The target is the putative tail fiber protein gp53-like C-terminal domain-containing protein from Blautia.

Target sequence: MAIQTGRVTITPKPNEPTMKKVTFPKPFKSQPGVVMTVISSVPGTNVLGIGTSNNTKDGFEAYVTRINDTETIMVWVAIGPM

Starting nanobody, numbered sequentially along the chain: QVQLQESGGGLVQPGGSLRLSCAASGSSFSDYWMGWYRQPPGKQREWVATITTNGREMYADSVKGRFAISRDNAKNTVYLQMNDLKPEDTAVYYCNAREDDDRSWGQGTQVTVSS

Predicted complex (target, then binder):
């Protein structure tokens, strides 16, 4: 099992999910597990949600929903076979 | 480059239903998050619903339980089923395709909910 990590920065559009594709520095052999959380900005009451979608061996789609347009930095960790 | 064309709008009474369609042409439809937005008279465009590349649905609170988004990647089409329509749902409805910061918009279709 290998670990890759990184950051993704999204400037949200208010009150809708805003996404950004993340490509892993090196592809896994198969779909990894991915966890992600907010590390900057003012999380609290202004962040309605974060998530990942379409997790594959090559990357995933990160997204955040906020009530404002505050730039949001998230850290992710992916774990899978290489 | 994707081009989008909405259809299915019209005049309907409160409590009625409409189904909007959005046909996409051009490049890889299956790579996009597809969405519906609406612009009520005299207001800014607002998000309604999104369907991700792998089919996860997300809705604005104002339409949850009443609207359903779906996609058919074989037909390059996204749909919005609108049930229990209310006067506040009156708007021009826009289809949207996006990948990262790139957004493509349709021309819009008018939905009017009135007695």
């Amino acid at each position: 099992m290998a670990i890759q990590t990184g950051r993704v920065t999204i400037t949200p559009k208010p009150n809708e999910p805003t996404m950004k594709k993340v490509t892993f520095p090196k592809p896994f052999k198969s779909q990894p597990g991915v966890v992600m959380t907010v590390i900057s900005s003012v999380p609290g009451t202004n962040v309605l949600g974060i998530g990942t979608s379409n997790n594959t061996k090559d990357g995933f789609e990160a997204y955040v929903t906020r009530i404002n347009d505050t730039e949001t930095i998230m850290v992710w960790v992916a774990i899978g076979p290489m | 480059q994707v081009q989008l064309q909405e259809s299915g709008g019209g005049l309907v009474q409160p409590g009625g239903s409409l189904r909007l369609s959005c046909a996409a042409s051009g490049s890889s439809f299956s790579d996009y998050w597809m969405g519906w937005y609406r612009q009520p008279p005299g207001k800014q465009r607002e998000w309604v619903a999104t369907i991700t590349t792998n089919g996860r649905e997300m809705y604005a609170d104002s339409v949850k339980g009443r609207f359903a988004i779906s996609r058919d990647n074989a037909k390059n089409t996204v749909y919005l089923q609108m049930n229990d329509l209310k006067p506040e749902d009156t708007a021009v409805y826009y289809c949207n395709a996006r990948e990262d910061d790139d957004r493509s918009w349709g021309q819009g279709t008018q939905v009017t909910v009135s007695s």

All structures and binding effects described here are computed predictions rather than measurements.

## Step 1: T53L

Does T53L, in the binder's CDR2, strengthen, weaken or preserve binding?

Result: It weakens binding, by this estimate. The threonine hydrogen bonds to target N54 and E61. Leucine rests against both but has no hydroxyl to offer, and the binder's own N54 also loses its hydrogen bond to target S53. This polar patch seems to prefer a polar partner, and T53 stays.

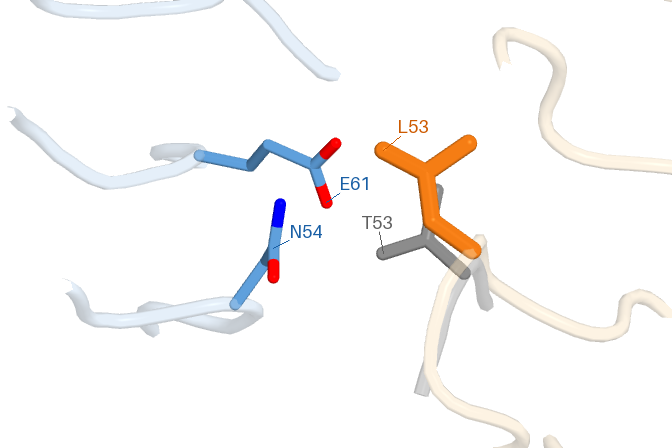
T53L beside target N54 and E61, with the old side chain in gray, the new one in orange and target residues in blue. Each close-up shows one of several predicted models, with close polar atoms joined by dashes; the description keeps to bonds found in a majority of the models.

## Step 2: T52V

How does T52V, also in CDR2, affect the bound state?

Result: The bound state is predicted to be strongly destabilised. The binder's T52 only grazes target S53, yet with valine no reliable binding arrangement emerges. So light a contact does not explain the loss. Valine is nearly the same shape, so the missing hydroxyl may matter, perhaps in shaping the loop.

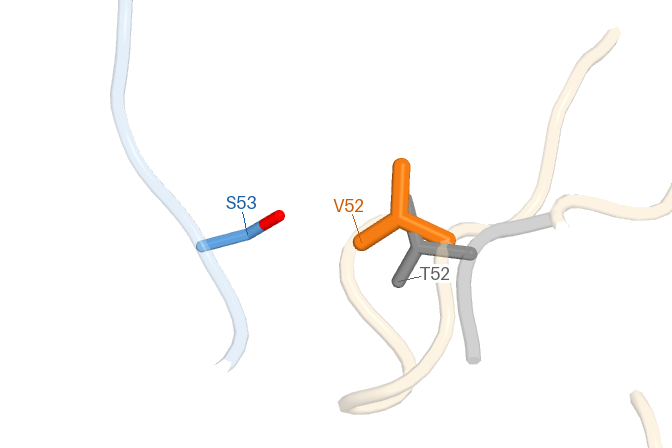
T52V near target S53.

## Step 3: W33Y

Is W33Y, in CDR1, harmful or helpful to the complex?

Result: Very harmful, in the prediction. The tryptophan lies against target M19, E61 and Y63 and hydrogen bonds to E61. With tyrosine, the binder cannot be placed with confidence. A smaller ring with a differently positioned donor probably cannot cover this surface and satisfy the glutamate at once.

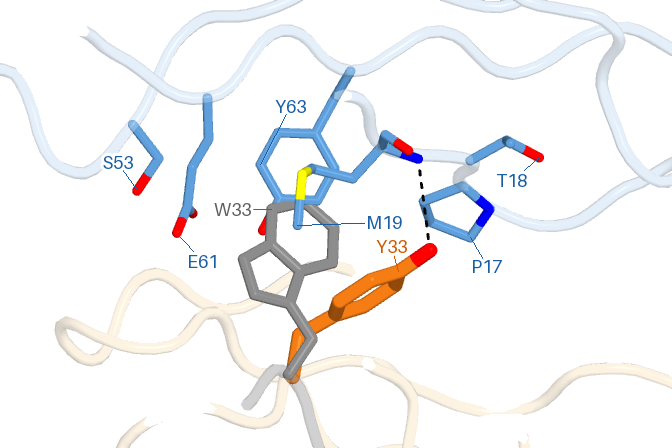
W33Y with target P17, T18, M19, S53, E61 and Y63.

## Step 4: D100R

What is the best estimate for binding after D100R, in CDR3?

Result: Predicted binding is far weaker. The aspartate sits against target K21 and hydrogen bonds to its backbone, while the arginine variant has no dependable docked position. A long, positive side chain is plausibly a poor neighbour for target K20 and K21, both lysines.

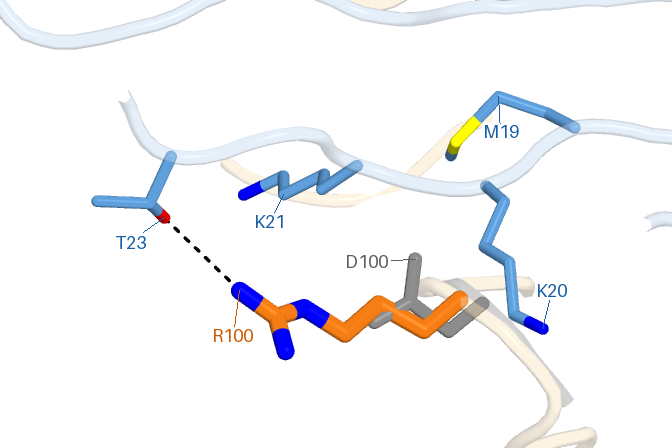
D100R with target M19, K20, K21 and T23.

## Step 5: D100S

What does D100S, at the same position, do to the bound state?

Result: The modelled bound state is essentially unaltered. Serine preserves the hydrogen bond to the backbone of target K21 and leans on K20 instead of K21. Negative charge therefore looks optional here, and a short polar side chain seems enough. With no clear gain, the working design keeps D100.

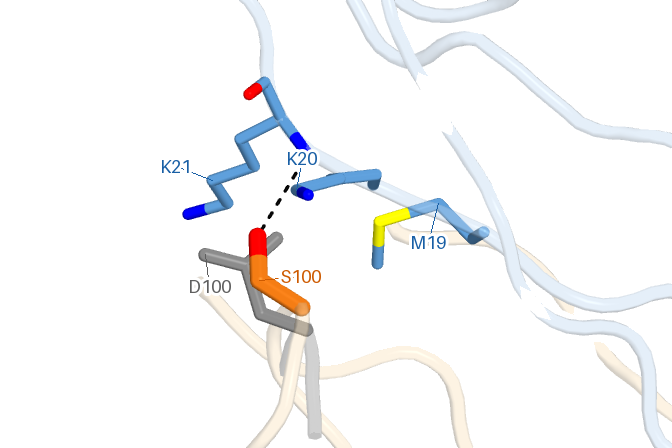
D100S with target M19, K20 and K21.

## Step 6: W33N

Does W33N, in CDR1, help or harm the complex?

Result: It is expected to do severe harm, and no trustworthy complex is found. Asparagine can donate a hydrogen bond, but it lacks the broad ring that tryptophan lays against target M19 and Y63. Together with tyrosine, it suggests that a donor is insufficient without the indole's size and shape.

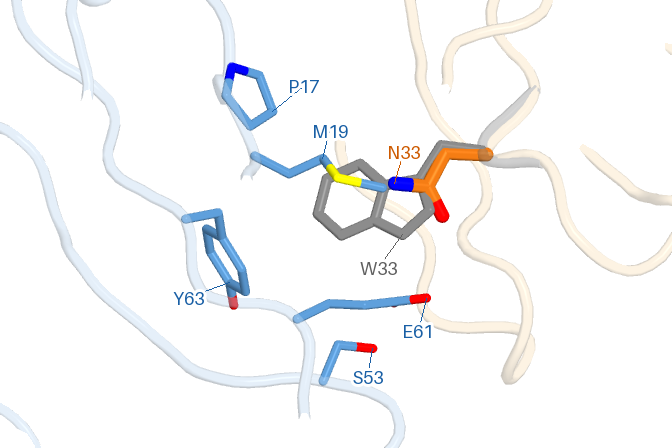
W33N laid onto the earlier design's pose, with target P17, M19, S53, E61 and Y63.

## Step 7: R98Q

Is binding stronger, weaker or unchanged with R98Q, in CDR3?

Result: Stronger, by this estimate. The arginine forms a salt bridge with target E16 and a hydrogen bond to the backbone of P17. Glutamine gives up the salt bridge, but bonds to the backbone of both P17 and M19 and nestles against M19. Elsewhere, binder T50 gains contact with target P17, while binder R103 eases away from target K13.

An amide can both donate and accept hydrogen bonds, which may suit this exposed backbone better than a charge does. R98Q enters the working design.

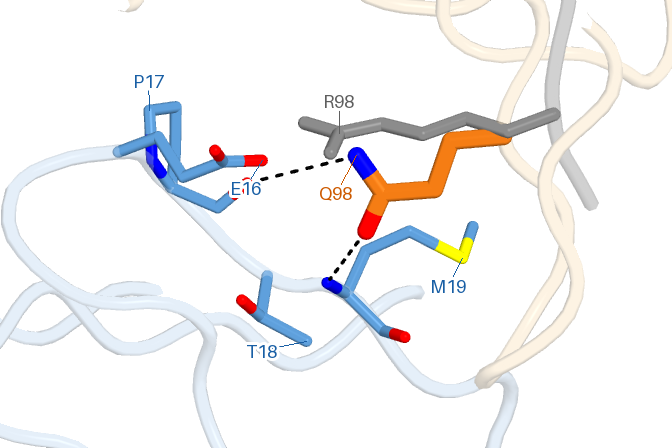
R98Q with target E16, P17, T18 and M19.

## Step 8: E99D

How would you characterise the impact of E99D, in CDR3, on the bound state?

Result: Its predicted stability is about the same. Glutamate lies along target K21 and forms a salt bridge with it. The shorter aspartate keeps the bridge but loses the snug contact, and binder Q98 no longer rests on target M19. Charge appears to count for more than length, and E99 remains.

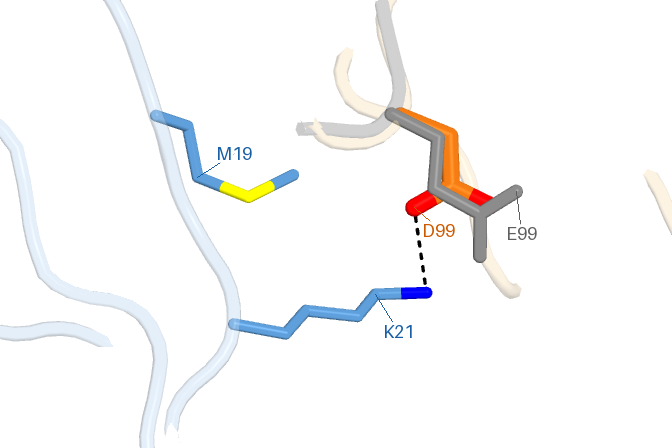
E99D with target M19 and K21.

## Step 9: R103N

Is R103N, in CDR3, helpful or harmful?

Result: Harmful, according to the prediction. In the working design, the arginine only brushes target K13 and T18. Asparagine makes a hydrogen bond to K13, which looks like a gain, so the contacts do not account for the outcome. R103 is retained.

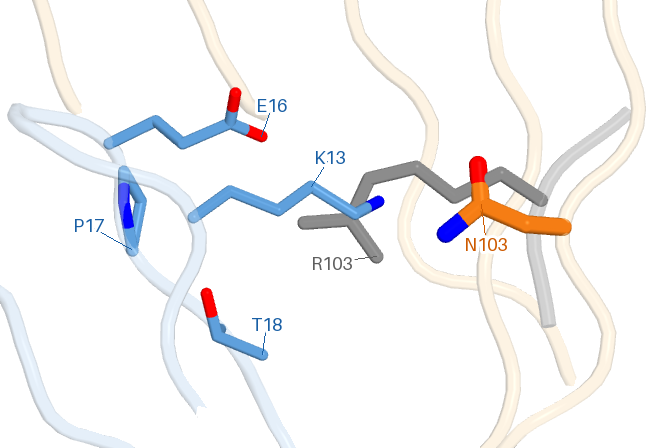
R103N with target K13, E16, P17 and T18.

## Step 10: R103P

Does R103P, at the same CDR3 position, strengthen, weaken or preserve binding?

Result: It greatly weakens predicted binding. The arginine's light touch on target K13 and T18 gives way to a complex with no well-defined arrangement. Proline restricts the backbone and could distort CDR3. Since asparagine also falls short, arginine's reach or charge may contribute as well.

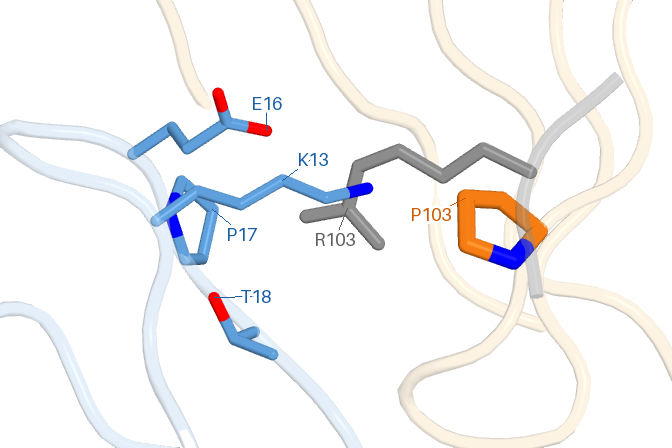
R103P with target K13, E16, P17 and T18.

## Step 11: D101Y

What happens to the bound state with D101Y, in CDR3?

Result: It is computed to be destabilised. The aspartate has no consistent contact with the target. Tyrosine hydrogen bonds to the backbone of target T9 and T11 and rests on T11, while binder R103 regains contact with target K13. These additions leave the decline unexplained, though the rigid ring may be awkward to accommodate. D101 stays.

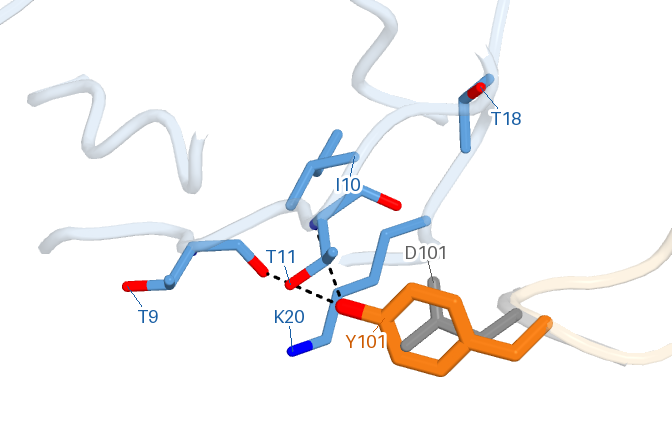
D101Y with target T9, I10, T11, T18 and K20.

## Step 12: N54G

Does N54G, in the binder's CDR2, harm or help the complex?

Result: Neither; the prediction is roughly neutral. The asparagine hydrogen bonds to target S53 and touches target N54, and glycine keeps neither contact. They may be worth little, or glycine's freedom in a turn may offset their loss. The working design keeps its asparagine.

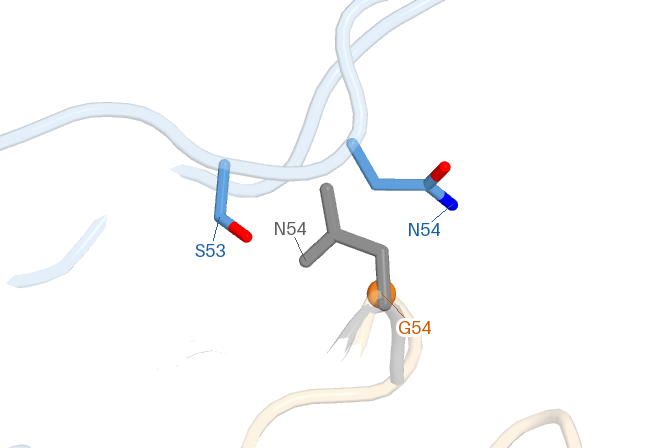
Binder N54G beside target S53 and N54.

## Step 13: T50Y

What is the best estimate of how T50Y, in CDR2, changes binding?

Result: Predicted binding strengthens. Both threonine and tyrosine contact target P17, but an aromatic face is a particularly good partner for a proline ring. Binder R103 also settles against target K13 and gains a hydrogen bond to the P17 backbone. The benefit may come from either effect or both, and T50Y is carried forward.

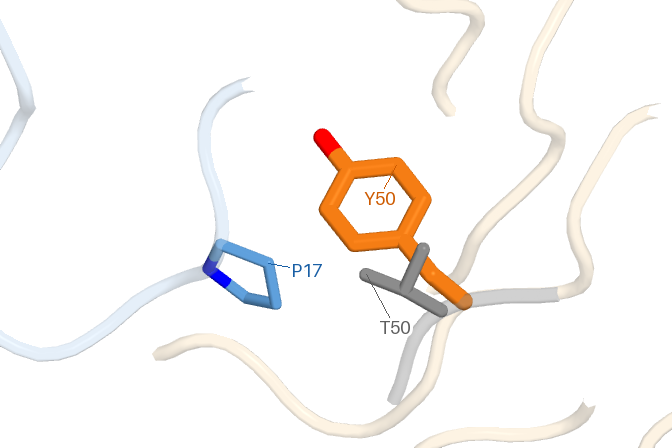
T50Y beside target P17.

## Step 14: W33Y

With Q98 and Y50 now in place, how does W33Y affect the bound state?

Result: The modelled bound state is heavily destabilised. Tryptophan still meets target M19, E61 and Y63, with its hydrogen bond to E61, and tyrosine again leaves the binder's placement uncertain. The gains elsewhere apparently cannot make up for losing the indole.

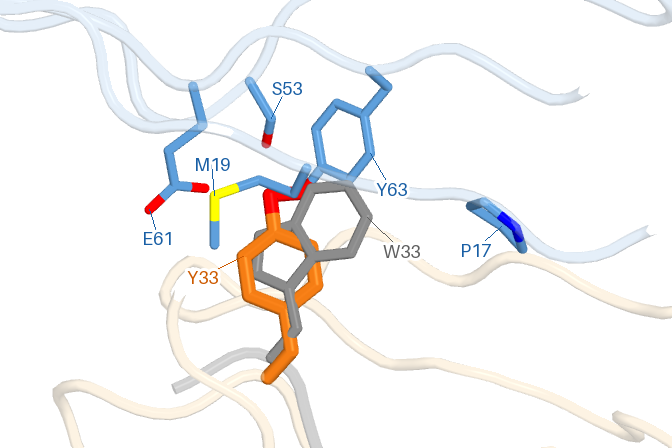
W33Y with target P17, M19, S53, E61 and Y63.

## Step 15: D101Q

Is D101Q, in CDR3, harmful or helpful to the complex?

Result: Helpful, by this prediction. The aspartate now skims target I10, T11, T18, M19 and K20. Glutamine fits against I10, T18 and K20 and hydrogen bonds to the backbone of T11, while its own backbone bonds to that of target M19.

Tyrosine also reached T11 here, so that contact alone seems insufficient. A slim, flexible side chain probably lets the loop lie close enough to pair with the target's strand. D101Q joins the working design.

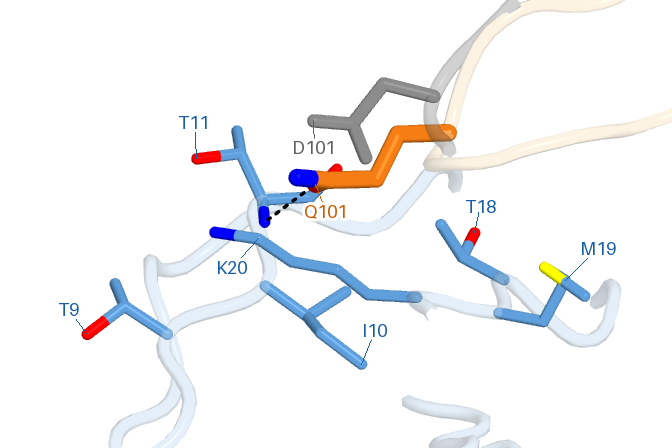
D101Q with target T9, I10, T11, T18, M19 and K20.

## Step 16: S28G

Does S28G, in CDR1, strengthen, weaken or preserve binding?

Result: It preserves binding, by this estimate. Neither serine nor glycine makes lasting contact with the target, which fits the lack of effect. S28 stays.

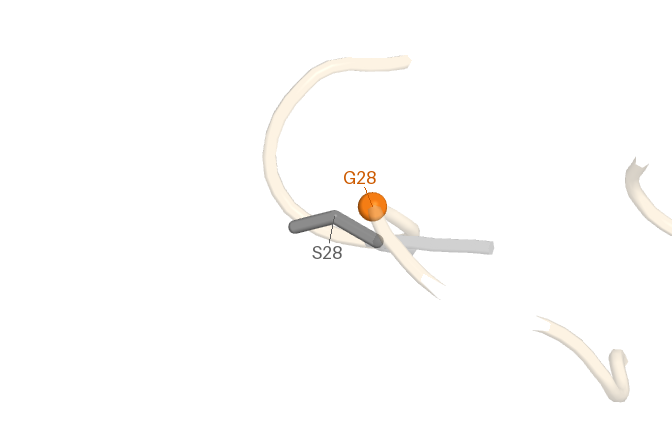
S28G, with no target residue close enough to be drawn.

## The final design

The best design overall carries R98Q, T50Y and D101Q. It is predicted to bind far better than the starting nanobody, with a confidently modelled interface.

Final sequence: QVQLQESGGGLVQPGGSLRLSCAASGSSFSDYWMGWYRQPPGKQREWVAYITTNGREMYADSVKGRFAISRDNAKNTVYLQMNDLKPEDTAVYYCNAQEDQDRSWGQGTQVTVSS

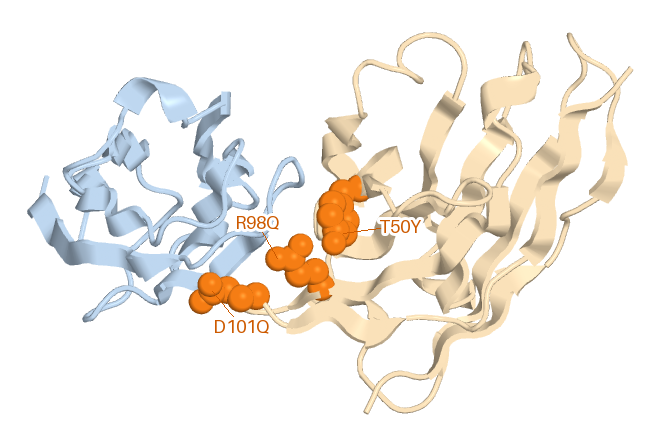
The whole final complex, with the target in pale blue, the binder in pale orange and side chains that differ from the start as orange spheres.

## What this target wants

The predictions favor a binder that combines aromatic cover with hydrogen bonds to exposed target backbone. Binder W33 appears essential among the residues tried, covering target M19 and Y63 while bonding to E61. Binder Y50 suits target P17. Framework Y37 and W47 also meet the target's E16 and P17 loop, and M58 touches P17 and Y63, though these binder positions are untested.

In CDR3, the predictions favor glutamine at 98 and 101, lying along the target's backbone around P17 to M19 and at T11. Either acid serves at 99, opposite target K21, and a short polar residue suffices at 100. Arginine is preferred at 103, where it finally makes a salt bridge with target E16 and hydrogen bonds to T18 and the P17 backbone. In CDR2, threonines are favored at 52 and 53, facing target S53, N54 and E61, while binder positions 28 and 54 tolerate glycine.

The substitutions predicted to hurt are smaller residues at 33, hydrophobic replacements for those threonines, arginine at 100, tyrosine at 101, and asparagine or proline at 103. An extra hydrogen bond does not by itself improve predicted binding, so the fit of the whole loop deserves as much attention as any single contact.